# Designing a minibinder against a Staphylococcus acetyltransferase

A phenylalanine in a surface loop is the landmark of this site on a Staphylococcus acetyltransferase. Side chains from both the helix and the strands of a 77-residue minibinder gather around its ring.

Target sequence: MTIRCAKDNELKLINKVIPKLFKEAMMVNFDLSDASLRDMSNQLLLQGAKYYVLIEENICKGFVLIDKKTDYLEQQDYGFIYELYVFEGYRRQGFAKKLIYFVNDFFKSQHIGEVRLNVNVQNKARLLYEKVGFQERNITMSMKVVE

Starting binder: MVEEFKVELKNSPELFFFFPYLDNRIDKLLKEVPGVKLVEVTLYKRKDKDGKPYILAVVRFFDKNGKQLGEFLIELR

The two are predicted to dock like this:
């Protein structure tokens, strides 16, 4: 098993699944085009974010898109996970967890002590994130106004 | 140094999901504009003339006295 920076063939594979990734992550239909969603990820690459791919048995099993960000209020850098995806058919085999551990080690080697991500509270991936050590920072709450 | 960072989401709380996809461009702007103390970002879901949705971010920078130092439009299409 190897986790490494994506090559051009993996980038093409990743680009094909970006719309599905957003659909699964958002839990709601936001009605952006597939092209728009792909361009948002591509713009991050142009700005320095990188895809890392998990390769096992010469097969790309999943990927993560990460970059360093600055918290200007705290004046400290943190790592950010933009995208985390395990291809259908390889799920529930611990690959997402392995990708997260890679990300922790990646930013630890850069002397960055915190990694953040955003997740919808209804997204079941939240349970995995909590299990591996993520803690809630911000929550949006709603209350129905009863007539 | 930035002392305050405000984000407003117009008409769709799901817009917050897209904020990380644009904040690197805000970071780049912050390096180019001195004296910024307050950043205000307003996110909109918009439609173009053909009815295609996109996201508009209006980014405003202010100094310590509340003077506007700049206004920038970022589109996620």

Every structure and outcome here is computed, and none comes from an experiment. Each design is made from, and compared with, the best binder so far, called the baseline.

## Design 1

Where does phenylalanine in place of binder Leu30 belong: stronger binder, weaker binder, or no change?

Prediction: No appreciable change. Leu30, on the binder's helix, rests against target Tyr72, and phenylalanine does the same, while binder Val2 loses touch with that tyrosine. The ring brings no evident advantage, so the starting binder remains the baseline.

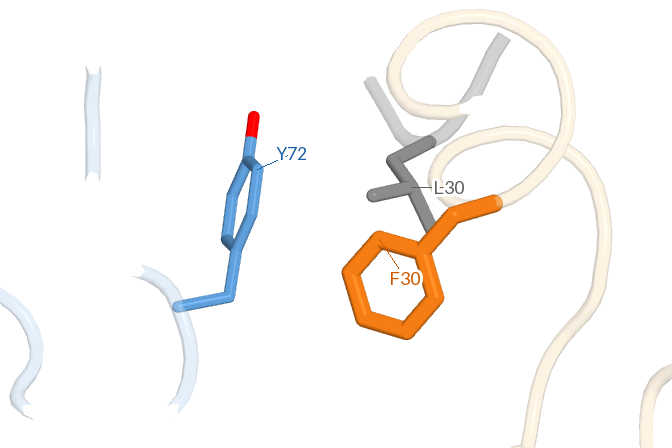
Phenylalanine in place of Leu30 beside target Tyr72, with the old side chain gray, the new one orange and the target blue. Here and below, any dashes link polar atoms that lie close in one sampled model; some don't hold up in repeat predictions, and the text doesn't count them.

## Design 2

A quick check on arginine in place of binder Leu15: gain, loss, or wash?

Prediction: A large loss. Leu15 reaches from the helix to the landmark ring, target Phe30. With arginine, the binder cannot be placed reliably on the target, plausibly because a charged group suits this hydrophobic contact poorly. Leucine stays.

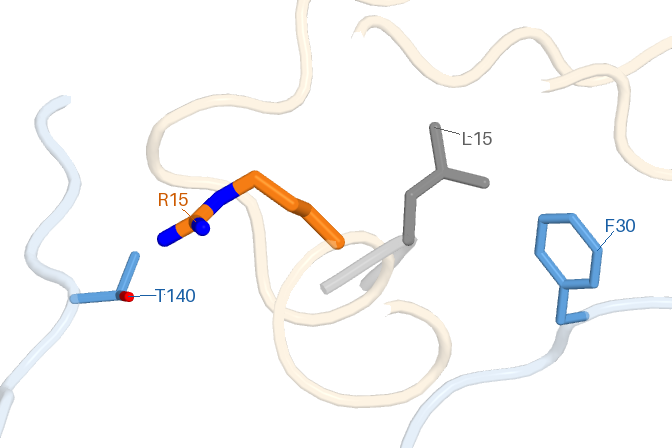
Arginine in place of Leu15, with target Phe30 and Thr140.

## Design 3

Is binding gained or reduced with tyrosine in place of binder Glu14?

Prediction: Neither; it is about the same. At this helix position, both side chains lie against target Val28 and Phe30. Binder Phe5 picks up a contact with target Leu73, to no clear benefit, and the baseline stands.

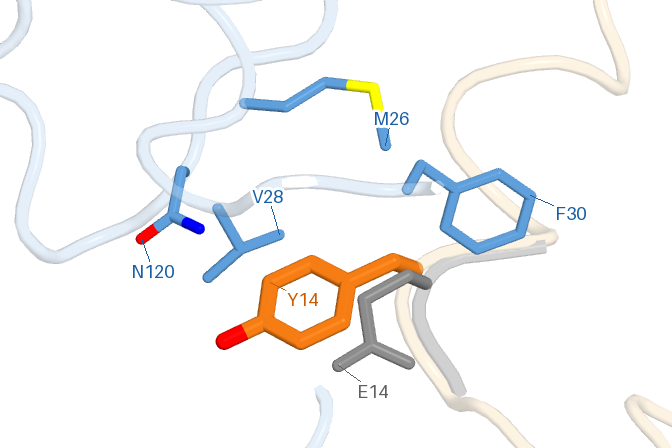
Tyrosine in place of Glu14, with target Met26, Val28, Phe30 and Asn120.

## Design 4

Is the binder improved by glutamine in place of its Met1?

Prediction: It appears so. Met1, in the loop that starts the chain, leans on target Gln75. Glutamine keeps that contact and adds a hydrogen bond, as its amide is well suited to do. Binder Phe5 also meets target Leu73, but that came without benefit in design 3, so the hydrogen bond is the likelier explanation. Gln1 joins the baseline.

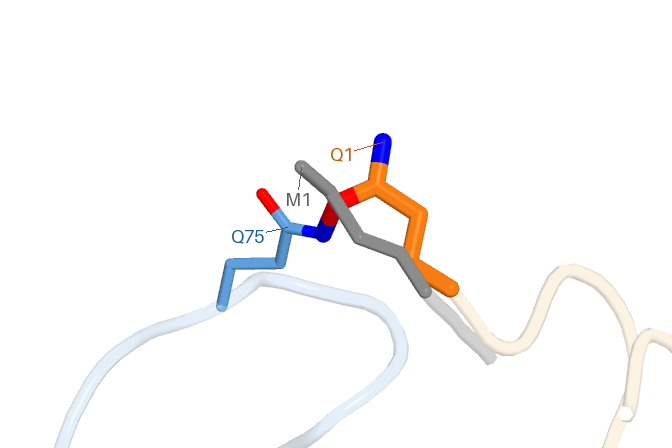
Glutamine in place of Met1, with target Gln75.

## Design 5

Does tyrosine in place of binder Phe18 strengthen or weaken the complex?

Prediction: Weakens it. Phe18 projects from the helix among target Phe22, Met26, Phe30, Leu32 and Met40. Tyrosine keeps these partners, but nearby contacts change. Binder Glu14 trades target Phe30 for Met26, binder Leu15 loses Phe30 too, and binder Lys45 loses its hydrogen bond to that residue's backbone. The added hydroxyl probably fits badly in such oily surroundings, and Phe18 is retained.

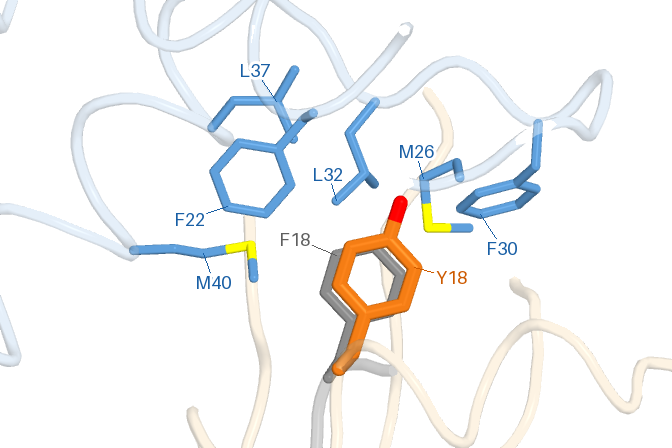
Tyrosine in place of Phe18, with target Phe22, Met26, Phe30, Leu32, Leu37 and Met40.

## Design 6

Which way does affinity move with tyrosine in place of binder Phe17 and isoleucine in place of binder Arg77?

Prediction: Sharply downward. In the baseline, Phe17 on the helix covers target Phe22, Ala25 and Met26, while the terminal Arg77 only grazes target Ser36 and Asp39. The pair of replacements gives no dependable model of the complex and is dropped. A hydroxyl on a nonpolar patch is a reasonable suspect, but the two effects cannot be separated.

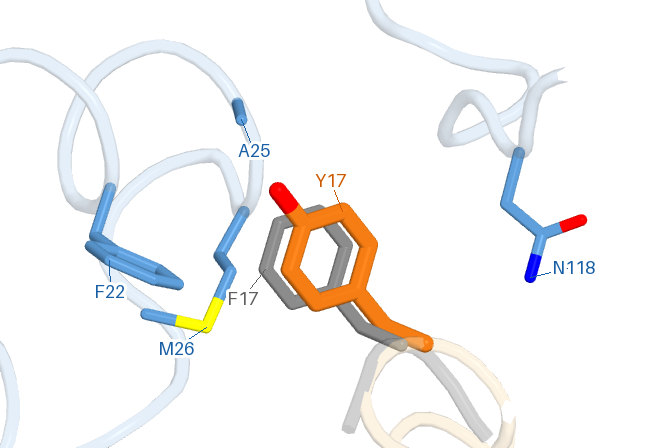
Tyrosine in place of Phe17, with target Phe22, Ala25, Met26 and Asn118.

## Design 7

Does arginine in place of binder Ile55 make a stronger binder, a weaker binder, or no difference?

Prediction: A much weaker binder. Ile55, on the third strand, nestles against target Phe30 and Leu32. Arginine leaves the binder's position uncertain, probably because burying a long, charged side chain against these hydrophobic residues is costly. The baseline keeps isoleucine.

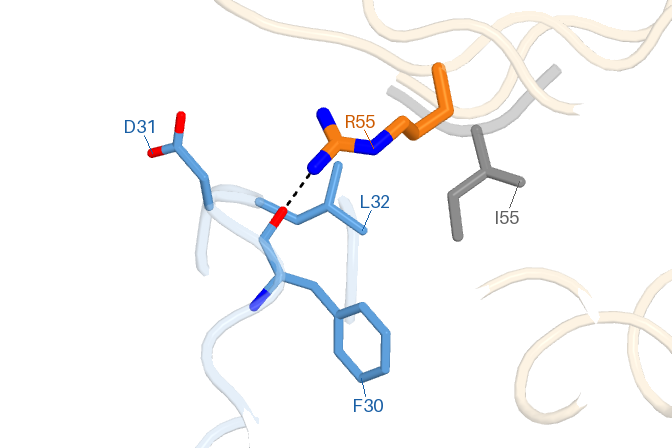
Arginine in place of Ile55, with target Phe30, Asp31 and Leu32.

## Design 8

Arginine in place of binder Asp23, with lysine in place of binder Arg25: gain, loss, or wash?

Prediction: A heavy loss. Both positions are on the helix, where Asp23 forms a salt bridge with target Lys69 and Arg25 just brushes target Gln43 and Gln47. No convincing bound arrangement survives, and neither replacement is kept. Putting a positive charge opposite Lys69 seems the likelier cause, though it is not tested alone.

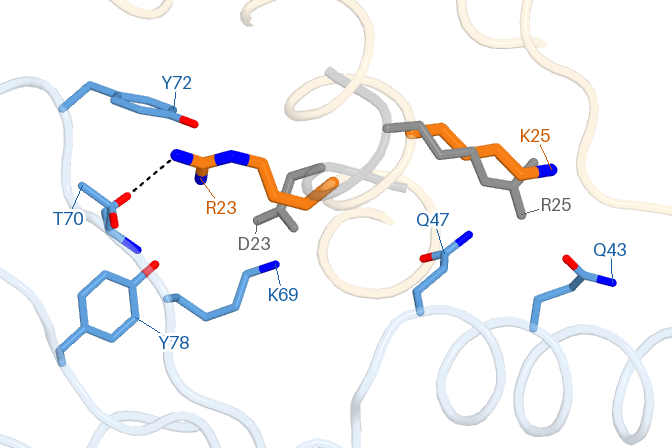
Arginine in place of Asp23 and lysine in place of Arg25, with target residues including Gln43, Gln47 and Lys69.

## Design 9

Is binding gained or reduced with proline in place of binder Phe17 and leucine in place of binder Asp23?

Prediction: Greatly reduced. Proline removes the ring that covers target Phe22, Ala25 and Met26, and it can distort a helix. Leucine cannot form the salt bridge to target Lys69. Either could explain why no reliable complex emerges, and both are set aside.

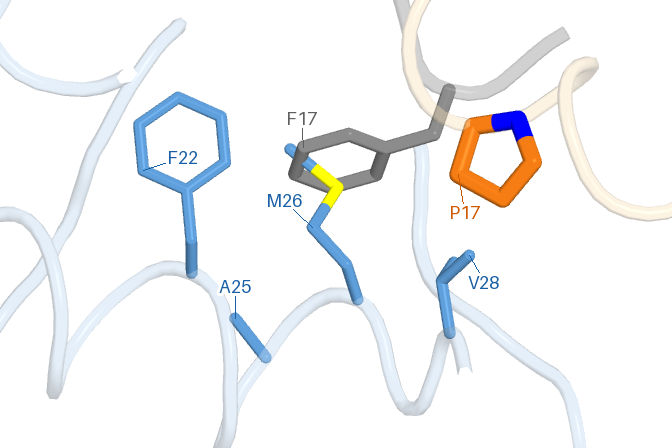
Proline in place of Phe17, with target Phe22, Ala25, Met26 and Val28.

## Design 10

Is the binder improved by leucine in place of its Glu14?

Prediction: It appears not; binding worsens. Leucine touches target Val28 and Phe30 just as glutamate does, so the contacts do not explain the decline. Since tyrosine is tolerated, the position may prefer a side chain with a polar tip. The baseline is unchanged.

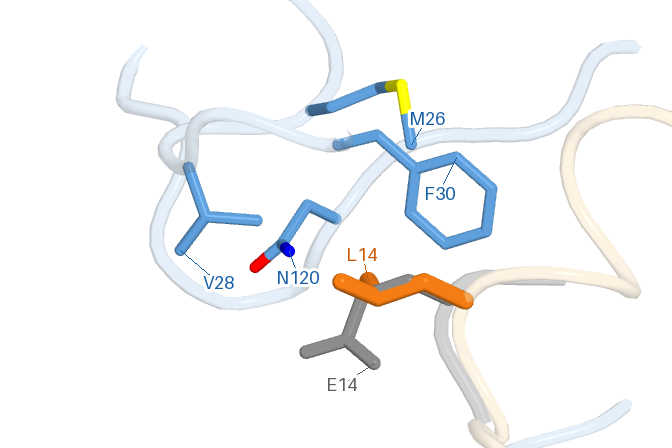
Leucine in place of Glu14, with target Met26, Val28, Phe30 and Asn120.

## Design 11

Does histidine in place of binder Ile55 strengthen or weaken the complex?

Prediction: Weakens it severely. Isoleucine's fit against target Phe30 and Leu32 gives way to a complex that cannot be modelled with confidence. Histidine is polar but usually uncharged, so together with design 7 this suggests a need for nonpolar character or isoleucine's shape. Ile55 stays.

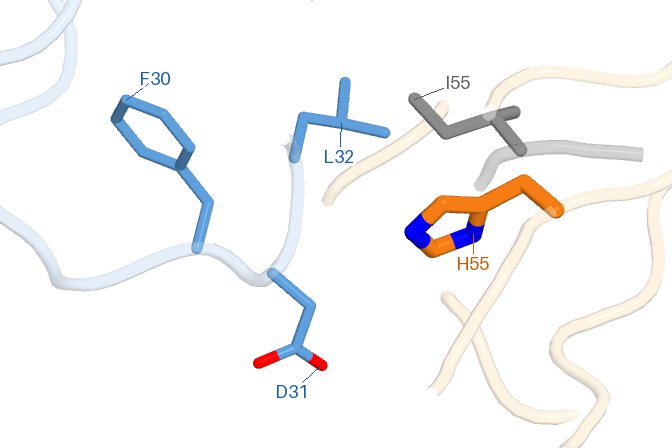
Histidine in place of Ile55, with target Phe30, Asp31 and Leu32.

## Design 12

In which direction does affinity move with phenylalanine in place of binder Val2?

Prediction: Downward. Either side chain contacts target Tyr72 from the binder's opening loop. With phenylalanine, however, binder Phe5 leaves target Leu73, and hydrogen bonds vanish between binder Pro20's backbone and target Lys69, and between binder Tyr21 and target Glu83. The bulkier ring may shift how the binder sits, and valine is kept.

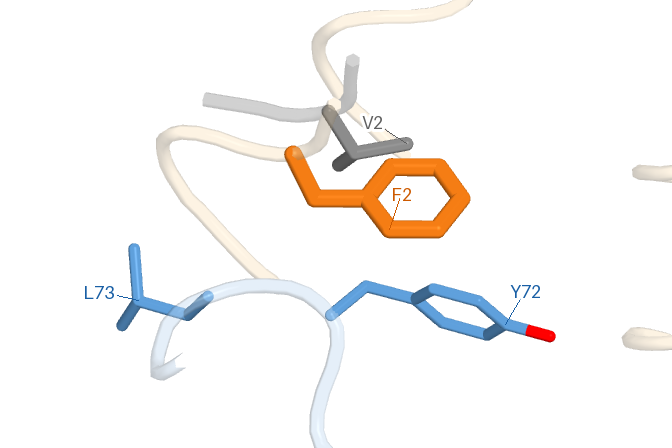
Phenylalanine in place of Val2, with target Tyr72 and Leu73.

## Design 13

Which bin fits aspartate in place of binder Glu14 plus isoleucine in place of binder Pro53: stronger binder, weaker binder, or no change?

Prediction: Stronger binder. Asp14 keeps the contacts with target Val28 and Phe30, and Ile53, on the third strand, keeps those with target Asp31 and Leu32. Binder Lys45 gains a salt bridge to target Asp31. Meanwhile, binder Phe18 parts from target Phe22, binder Ile55 parts from target Phe30, and binder Tyr21 loses its hydrogen bond to target Glu83.

Aspartate preserves the negative charge, and isoleucine generally suits a strand better than proline does, but neither can be credited alone. Both enter the baseline.

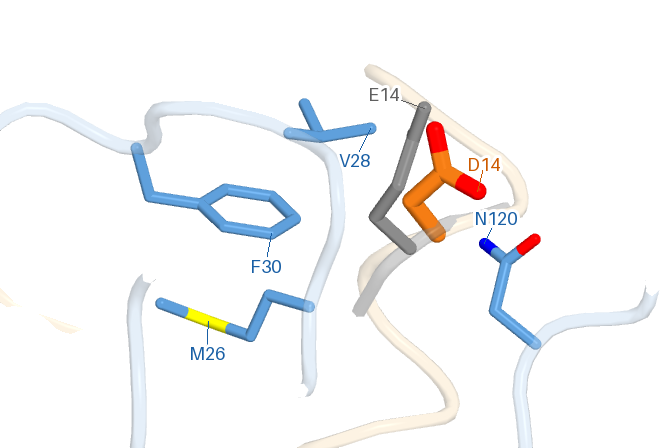
Aspartate in place of Glu14, with target Met26, Val28, Phe30 and Asn120.

## Design 14

A quick check on phenylalanine in place of binder Leu15: gain, loss, or wash?

Prediction: A large loss. Like leucine, the ring meets target Phe30, but binder Lys45 no longer does. Binder Phe18 regains target Phe22, and binder Tyr21 regains its hydrogen bond to target Glu83, so the contacts hardly account for so steep a fall. With arginine also faring badly, the space may suit nothing bigger than leucine, which stays.

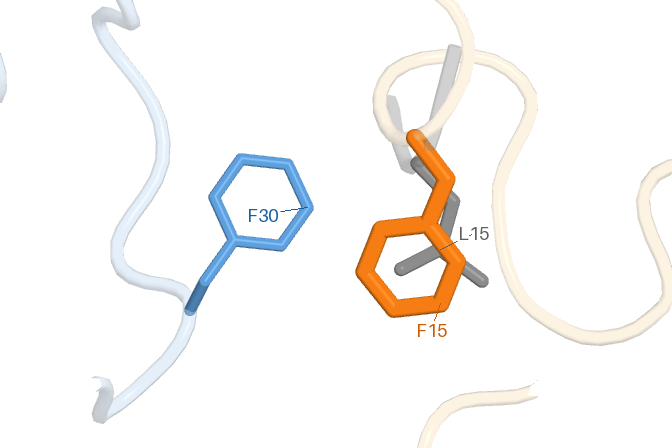
Phenylalanine in place of Leu15, with target Phe30.

## Design 15

Is binding gained or reduced with phenylalanine in place of binder Asp23?

Prediction: Sharply reduced. Asp23 lies against target Lys69 and pairs with its charge, whereas phenylalanine leaves the binder without a trustworthy placement. This time position 23 changes alone, which supports the inference from designs 8 and 9 that the salt bridge matters. Aspartate remains.

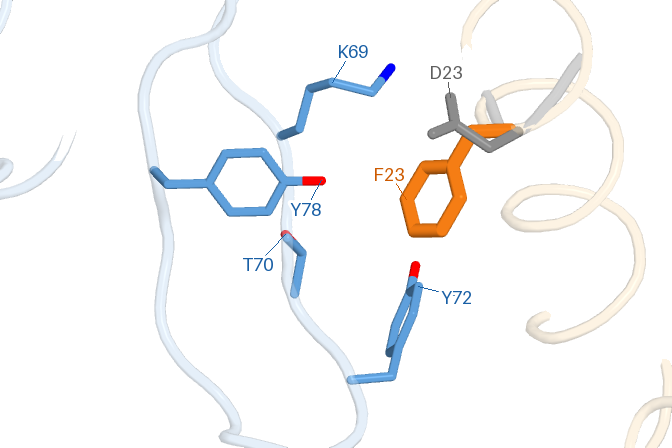
Phenylalanine in place of Asp23, with target Lys69, Thr70, Tyr72 and Tyr78.

## Design 16

Is the binder improved by phenylalanine in place of its Glu4?

Prediction: It appears not; binding worsens. Glu4, on the first strand, scarcely reaches target Leu73, and phenylalanine does no better. Binder Arg25 gains a contact with target Gln47, while binder Asp14 loses target Val28. The ring seems to find little to cover, and it is not carried forward.

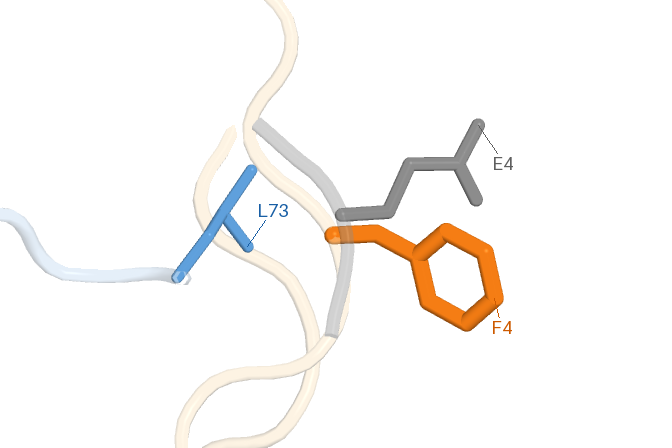
Phenylalanine in place of Glu4, with target Leu73.

## Design 17

Does tryptophan in place of binder Asp27 strengthen or weaken the complex?

Prediction: Strengthens it. Asp27 sits on the helix against target Tyr72. Tryptophan keeps that partner, while binder Leu30 loses it. The broad indole ring probably offers the tyrosine a better packing surface than a small, charged carboxylate does. Trp27 joins the baseline.

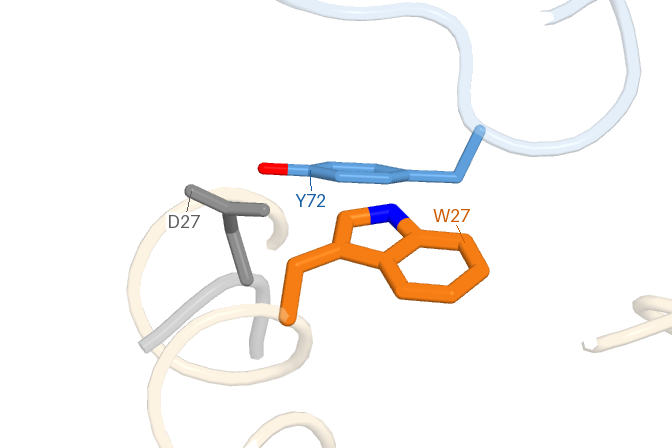
Tryptophan in place of Asp27, with target Tyr72.

## What this target wants from a binder

Design 17 is the best overall. It carries Gln1, Asp14, Trp27 and Ile53, has a confidently modelled interface, and is predicted to bind far better than the starting binder.

Final binder: QVEEFKVELKNSPDLFFFFPYLDNRIWKLLKEVPGVKLVEVTLYKRKDKDGKIYILAVVRFFDKNGKQLGEFLIELR

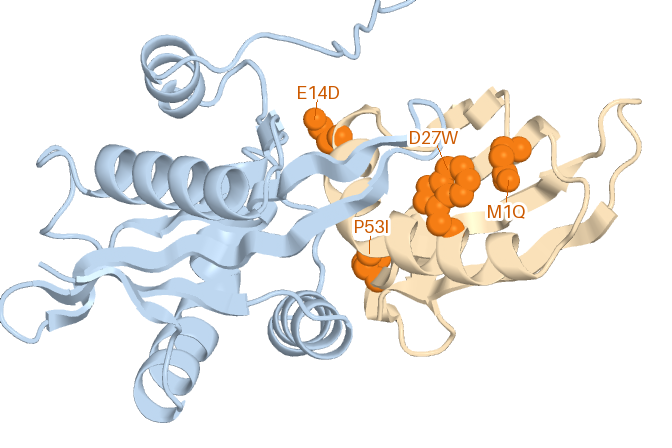
The final complex, with the target pale blue, the binder pale orange and the side chains that differ from the start as orange spheres.

The predictions favor a hydrophobic core built on the binder's helix. Binder Phe17, Phe18 and Tyr21 together cover the patch around target Phe22, Met26 and Met40, while the aliphatic Leu15 and Ile55 meet the target loop bearing Phe30 and Leu32.

Around that core, they favor an acidic side chain at binder position 23 to pair with target Lys69, and a large aromatic one at 27 against target Tyr72. Glutamine is preferred to methionine at position 1, although its hydrogen bond to target Gln75 is not among the final contacts. Binder Asp14 and Ile53 are supported only as a pair.

The predictions argue against polar or charged side chains at binder position 55, larger ones at 15, a hydroxyl at 18 and loss of the acid at 23. They also disfavor leucine at 14 and phenylalanine at 2 or 4. Keeping Phe17 looks prudent, though its replacements are only tested alongside other changes.